# An antibody Fv against the 8.4 kDa cro protein

The target, the 8.4 kDa cro protein: MTSIAPPLPDASATTIEALIQDCGGVSVVARALKLSRQSVWEWLERGRLPWSELDGRTQYAPVLAGMQRELSLSVDDIRRIGLTI

The starting Fv, numbered sequentially along each chain: VH: EVQLQESGPSLVKPSQTLSLTCSVTGDSVSRGYWSWIRKFPGNKLEYMGYISSSGFAAYHPSLKSRISITRDTSKNQHYLQLSSVTTEDTATYYCANQGFEYWGEGTLVTVSA VL: DIVLTQSPATLSVTPGDSVSLSCRASQSVYDDLHWYQQKSHESPRLLIKYANQRLSGIPSRFSGSGSGTDFTLSINSVETEDFGMYFCQQVYFYPYTFGGGTKLEIK

Modelled complex:
Amino acid sequence: MTSIAPPLPDASATTIEALIQDCGGVSVVARALKLSRQSVWEWLERGRLPWSELDGRTQYAPVLAGMQRELSLSVDDIRRIGLTI
Amino acid sequence: EVQLQESGPSLVKPSQTLSLTCSVTGDSVSRGYWSWIRKFPGNKLEYMGYISSSGFAAYHPSLKSRISITRDTSKNQHYLQLSSVTTEDTATYYCANQGFEYWGEGTLVTVSA
Amino acid sequence: DIVLTQSPATLSVTPGDSVSLSCRASQSVYDDLHWYQQKSHESPRLLIKYANQRLSGIPSRFSGSGSGTDFTLSINSVETEDFGMYFCQQVYFYPYTFGGGTKLEIK
């Protein structure tokens, strides 16, 4: 038994599902971002944020970063979720 | 068409771990979300948590230190473990699919010395 | 947690009466509210999802209305098969929560 403190999750280990749940769930996130629930559900199925977030047309990640309850991913970490899969 | 069935012991002693199985037919536990819900005496329902298609599980905060939801996709089953039970965990336990359209028949678990 | 308060706790009616069951949330859940029926020794049965979307196979005498904090399940012309418990559930903010239920019983 080994770790003095548990390791913090990193962006490569955190799923979009874990992030959205930590933010309060699909409905809460959809409402905060003025999106349909289906749009957020599609992120969960793809395992990543949409290309519009990655190319800068949208700013969802800053909002999600502020909604985290127990996670503390940075905006850049949030944008990278699922890109190494 | 989709059917869920809970199974496990009907009597558990205080401080033991309650372990239940949900067997699914007509759908795959590798898709969607699969939930556990319990109903206490007096008709109070509590959403306990779920496991997702990727294996991510989320739990009710009051149960977080004692609960584990897992799955075995080869058996098409998902599981509930609740440790350190007390008589206050006496309830009928249900499993349900993502949309809550299909529920198991429920299994009564009594926690008694 | 979002608390859902259902009223009345019990409704005693004669078949053929029309009734309304109330569910009030402690904060807005928008339209993220489901209604269930549960008869003795049965599992909950989803009747209405997202405040007003009746599931396929649910009789048209059941309808849901409301948004935000105040929701109503209406049953036009109650039939003998409708007696049992009715629950609301919010699916807006995790953890999801249920109301305490309304018992619909024969007078």

All structures and outcomes here came from computational prediction, and none was confirmed by experiment.

## VH p.Ser52Ile

The modelled interface deteriorated with VH p.Ser52Ile. In the starting design, this CDR-H2 serine formed a hydrogen bond with Glu17, on a target helix. Isoleucine has no hydroxyl to offer a carboxylate, and the variant could not be placed reliably on the target. A lost polar partner and added bulk were both plausible causes. The starting design remained the current lead.

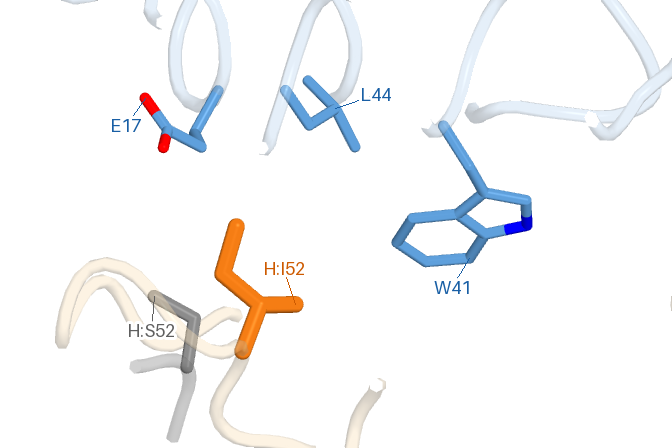
VH p.Ser52Ile near target Glu17, Trp41 and Leu44, with the old side chain in gray, the new one in orange and target residues in blue. Each close-up shows one of several predicted models, with close polar atoms joined by dashes; some don't hold up in repeat predictions, and the text doesn't count them.

## VL p.Tyr92Phe

VL p.Tyr92Phe was predicted to be helpful. The CDR-L3 tyrosine had rested against target Ser27 and Val28. Phenylalanine kept those contacts, reached target Arg31 as well, and made a main-chain hydrogen bond with the backbone of Val28. The tyrosine hydroxyl had formed no hydrogen bond with the target, and removing it may have let the ring and loop settle closer to this helix. The variant became the current lead.

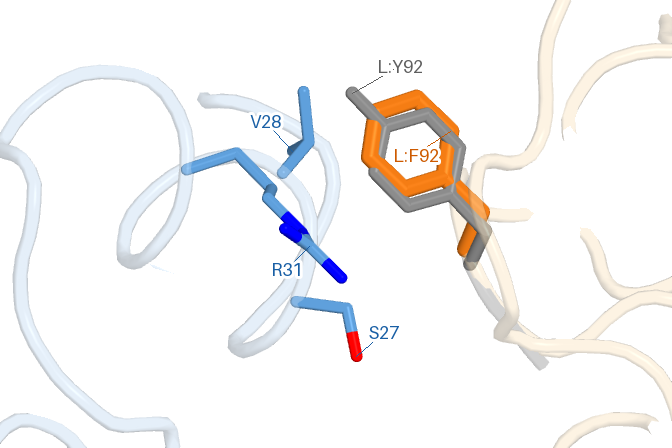
VL p.Tyr92Phe beside target Ser27, Val28 and Arg31.

## VH p.Phe56Tyr

With VH p.Phe56Tyr, the modelled interface deteriorated sharply. Phe56, in CDR-H2, had lain across target Glu17, Ala18 and Gln21, whereas the tyrosine variant had no dependable binding geometry. Since only a hydroxyl was added, the site may have lacked either room or a polar partner at the tip of the ring. The current lead kept its phenylalanine.

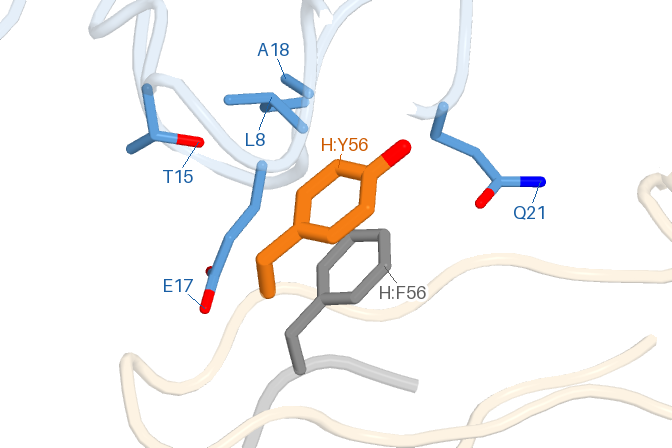
VH p.Phe56Tyr with target Leu8, Thr15, Glu17, Ala18 and Gln21.

## VH p.Ala58Arg

The prediction for VH p.Ala58Arg was that it would be very harmful. The small CDR-H2 alanine had touched target Gln21, a residue also contacted by VH Tyr50, VH Phe56 and VL Tyr94. With arginine, the arrangement of the complex became uncertain. A long, charged side chain was probably hard to fit into such crowded surroundings, and the mutation was dropped.

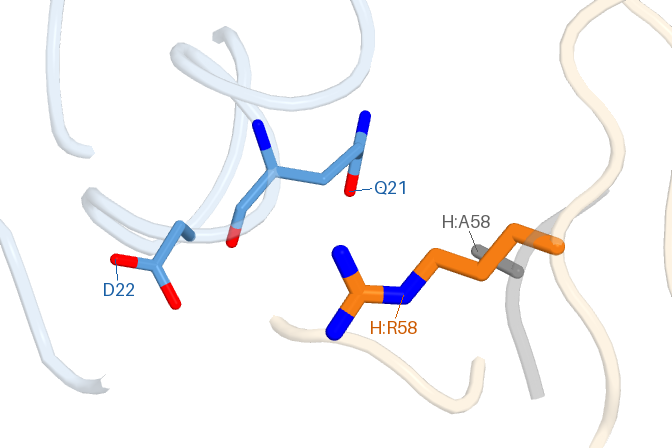
VH p.Ala58Arg near target Gln21 and Asp22.

## VL p.Asp31Leu

VL p.Asp31Leu made the modelled interface deteriorate. The CDR-L1 aspartate had formed salt bridges with target Arg31 and Arg37, while leucine only grazed Arg31. The two side chains branch at the same position, but leucine carries no charge, so the likely cost was the loss of electrostatic pairing with this basic patch. Aspartate stayed in the current lead.

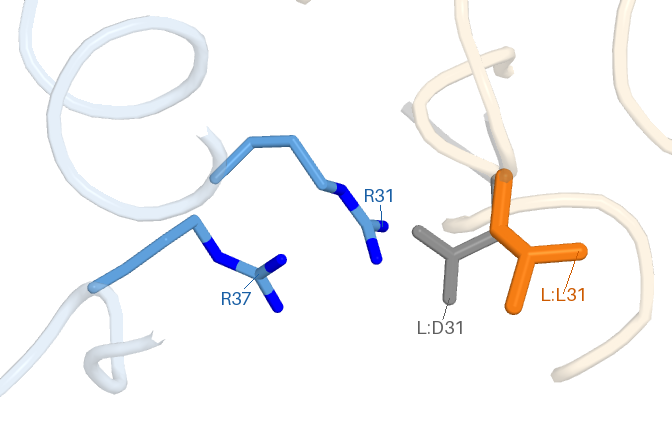
VL p.Asp31Leu alongside target Arg31 and Arg37.

## VL p.Phe92Thr

A large deterioration of the modelled interface followed VL p.Phe92Thr. Phenylalanine had covered target Ser27, Val28 and Arg31, with its backbone bonded to that of Val28. The threonine variant yielded no trustworthy placement. A short, branched side chain presumably could not replace the broad face of a ring. Taken with the earlier tyrosine, this suggested a preference for an aromatic group without a polar tip, and Phe92 was retained.

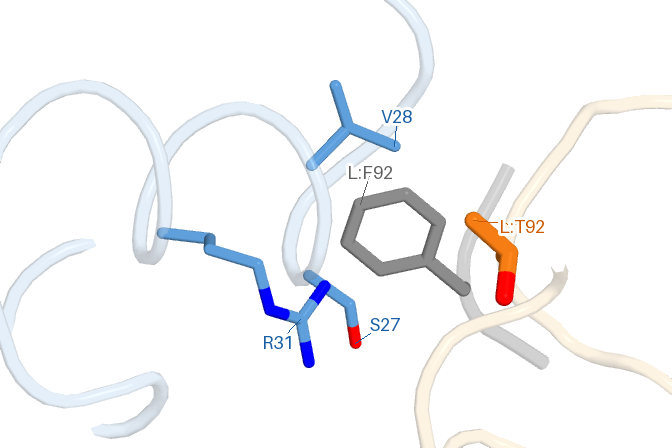
VL p.Phe92Thr with target Ser27, Val28 and Arg31.

## VH p.Phe56Ile

VH p.Phe56Ile was predicted to be strongly harmful. The ring that had contacted target Glu17, Ala18 and Gln21 gave way to a branched aliphatic group, and the Fv no longer docked convincingly. Isoleucine is also nonpolar, so hydrophobicity alone appeared insufficient, and the flat shape of phenylalanine probably mattered. The current lead was unchanged.

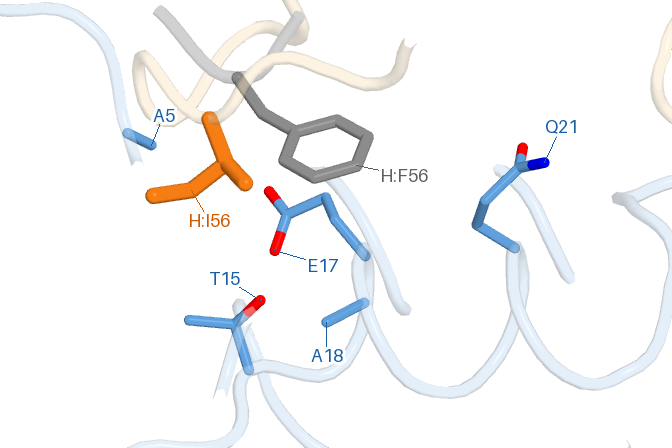
VH p.Phe56Ile among target Ala5, Thr15, Glu17, Ala18 and Gln21.

## VH p.Phe56Ser

The modelled interface deteriorated severely under VH p.Phe56Ser. Serine is too small to span target Glu17, Ala18 and Gln21 as the ring had, and the position of the Fv was left unresolved. Tyrosine, isoleucine and serine had now each done much worse than phenylalanine, pointing to a need for both the right shape and nonpolar character. Phe56 stayed.

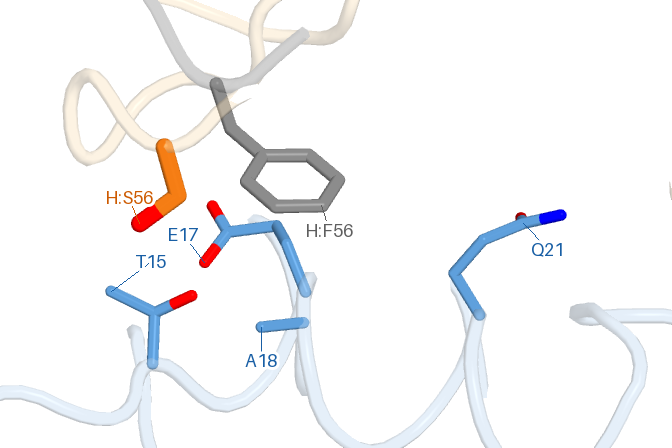
VH p.Phe56Ser next to target Thr15, Glu17, Ala18 and Gln21.

## VL p.Phe93Asn

VL p.Phe93Asn improved the modelled interface greatly. This CDR-L3 phenylalanine had leaned on target Gly24, Val28 and Arg69. Asparagine gave up the Gly24 contact, stayed against Val28 and formed a hydrogen bond with Arg69. Elsewhere, VL Tyr94 gained close contact with target Gly24, and VH Tyr33 gained a hydrogen bond to target Glu17.

A compact amide probably suited the polar arginine better than a ring did, and may have freed space for the neighboring residue. This variant became the current lead, carrying VL Phe92 and Asn93 together.

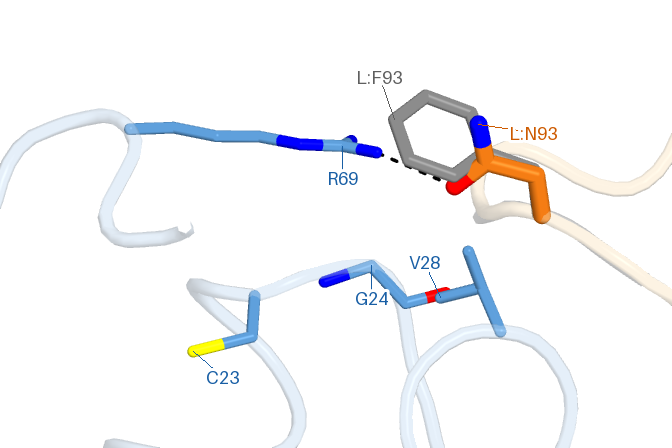
VL p.Phe93Asn with target Cys23, Gly24, Val28 and Arg69.

## VH p.Tyr50Glu

VH p.Tyr50Glu proved highly harmful in the prediction. The CDR-H2 tyrosine had both pressed against target Gln21 and hydrogen-bonded to it, and glutamate preserved only the hydrogen bond. The Fv also shifted on the target: VH Ser53 gained a hydrogen bond to target Glu17, VH Tyr33 lost its own, and VL Tyr94 came against target Gly25.

The ring's packing therefore seemed important, although the new negative charge may also have contributed. The mutation was not carried forward.

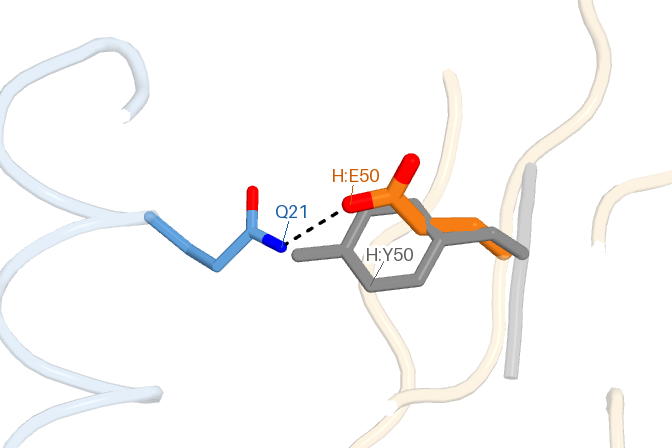
VH p.Tyr50Glu beside target Gln21.

## VH p.Ser54Asp

After VH p.Ser54Asp, the modelled interface deteriorated markedly. Like VH Ser52, this CDR-H2 serine had hydrogen-bonded to target Glu17. The aspartate variant had no well-supported docking position. Replacing a hydroxyl donor with a carboxylate would be expected to remove the bond and put like charges close together, which offered a likely explanation. The current lead kept Ser54.

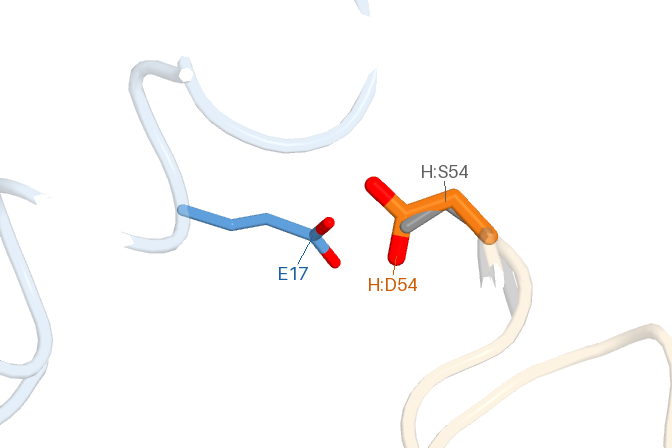
VH p.Ser54Asp near target Glu17, with the variant superimposed on the earlier design's pose.

## VL p.Tyr94Val

VL p.Tyr94Val was predicted to be harmful. Yet valine reproduced the contacts of this CDR-L3 tyrosine: it lay against target Gln21 and Gly24, and its backbone hydrogen-bonded to Arg69 and to the backbone of Gly24. The only loss was elsewhere, in the bond from VH Tyr33 to target Glu17. The local contacts thus did not explain the result, though a smaller side chain may have filled the site less well. Tyrosine was kept.

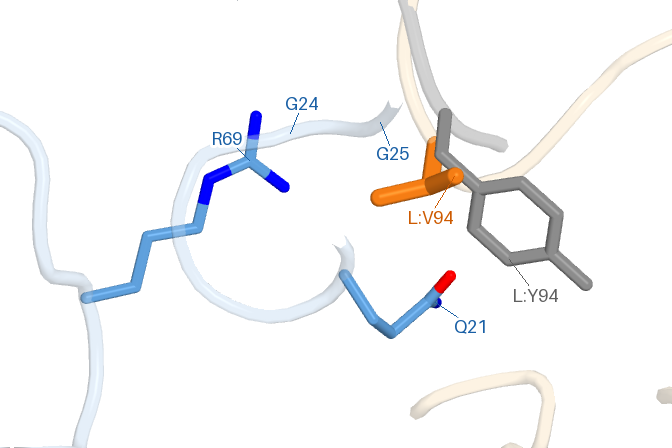
VL p.Tyr94Val with target Gln21, Gly24, Gly25 and Arg69.

## VL p.Asn93Arg

Introducing VL p.Asn93Arg caused the modelled interface to deteriorate. Arginine still touched target Val28 but lacked asparagine's hydrogen bond to Arg69. VL Tyr94 lost its packing against target Gly24 and VH Tyr33 its bond to target Glu17, while VH Gln98 came into contact with target Trp41.

Arginine is a poor partner for another arginine, and like the original phenylalanine it is bulky. The comparison suggested that a small hydrogen-bond acceptor fitted best, and Asn93 remained in the current lead.

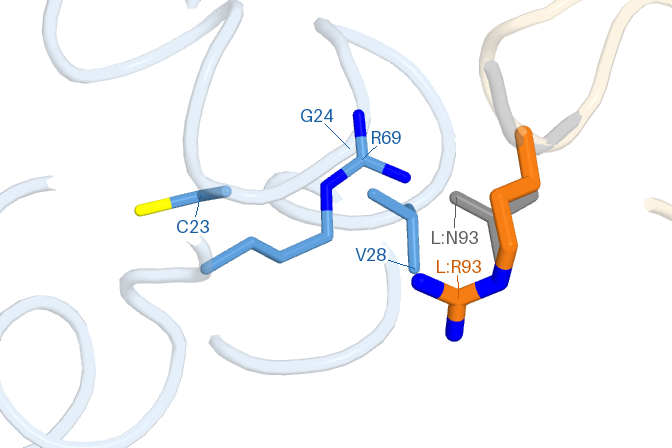
VL p.Asn93Arg near target Cys23, Gly24, Val28 and Arg69.

## VH p.Tyr33Gln

VH p.Tyr33Gln was predicted to be harmless, leaving the modelled interface about as good as before. The CDR-H1 tyrosine had contacted target Trp41 and hydrogen-bonded to target Glu17. Glutamine kept the former and lost the latter, while VH Gln98 gained contact with Trp41.

That added contact may have compensated, or the hydrogen bond may have mattered little. Either way, its appearance and disappearance in earlier variants could not safely be credited with their outcomes. With no clear gain, the current lead retained Tyr33.

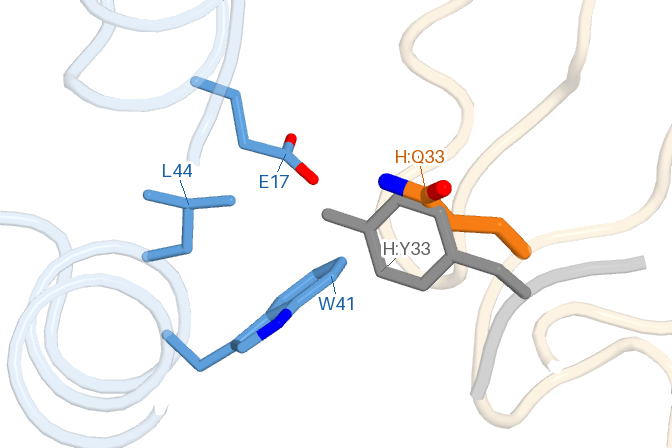
VH p.Tyr33Gln with target Glu17, Trp41 and Leu44.

## VL p.Tyr94Trp

The modelled interface improved with VL p.Tyr94Trp. Tryptophan met target Gln21 and Gly24 just as tyrosine had, and the backbone hydrogen bonds to Gly24 and Arg69 persisted. The contacts again left the difference unexplained. However, the order of valine, tyrosine and tryptophan followed side-chain size, consistent with a larger ring covering the same surface more fully. The variant became the current lead.

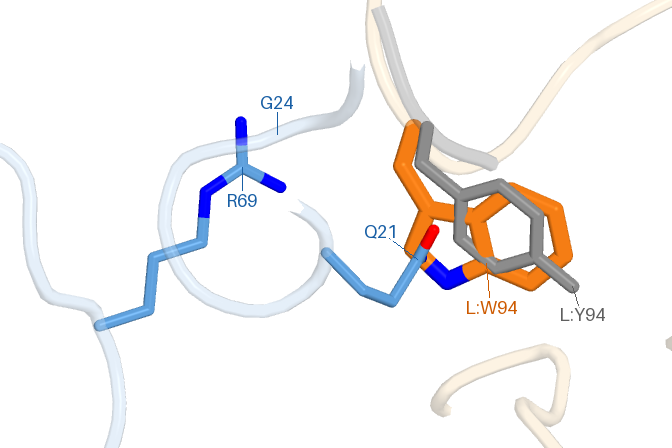
VL p.Tyr94Trp beside target Gln21, Gly24 and Arg69.

## The final design

The best design overall carried VL p.Tyr92Phe + p.Phe93Asn + p.Tyr94Trp, all in CDR-L3, with VH unchanged. Its modelled interface was confidently predicted and much improved over the start.

Its sequence: VH: EVQLQESGPSLVKPSQTLSLTCSVTGDSVSRGYWSWIRKFPGNKLEYMGYISSSGFAAYHPSLKSRISITRDTSKNQHYLQLSSVTTEDTATYYCANQGFEYWGEGTLVTVSA VL: DIVLTQSPATLSVTPGDSVSLSCRASQSVYDDLHWYQQKSHESPRLLIKYANQRLSGIPSRFSGSGSGTDFTLSINSVETEDFGMYFCQQVFNWPYTFGGGTKLEIK

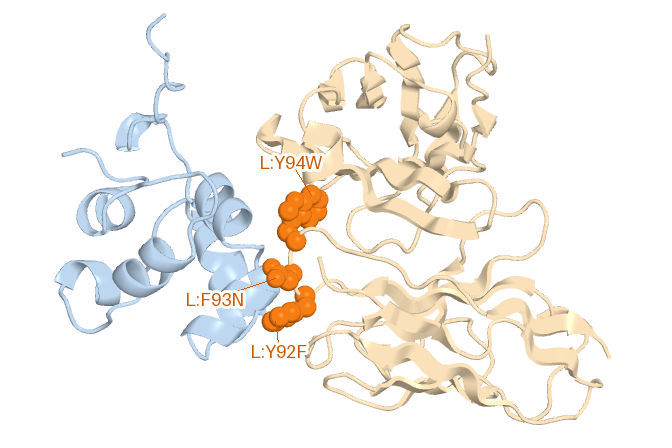
The whole final complex, with the target in pale blue, the binder in pale orange and side chains that differ from the start as orange spheres.

## What the target wanted from a binder

Along the target helix bearing Glu17, Ala18 and Gln21, the predictions favored the original CDR-H2: small hydroxyl donors at VH 52 and 54, tyrosine at VH 50, phenylalanine at VH 56 and a small residue at VH 58. VH 33, against target Trp41, accepted either tyrosine or glutamine.

Around target Gly24, Ser27, Val28 and Arg69, they favored a nonpolar ring at VL 92, a compact amide at VL 93 and a large aromatic at VL 94. The basic patch of target Arg31 and Arg37 preferred an acid at VL 31. Salt bridges from VL Asp32 to target Arg37 and from VH Lys64 to target Glu70 were also present, but went untested.

The changes to avoid, according to the predictions, were like charges near target Glu17 or Arg69, nonpolar replacements for the polar partners at VH 52 and VL 31, bulk at VH 58 or VL 93, and loss of the rings at VH 50, VH 56, VL 92 or VL 94. At VH 56, even an added hydroxyl was strongly disfavored.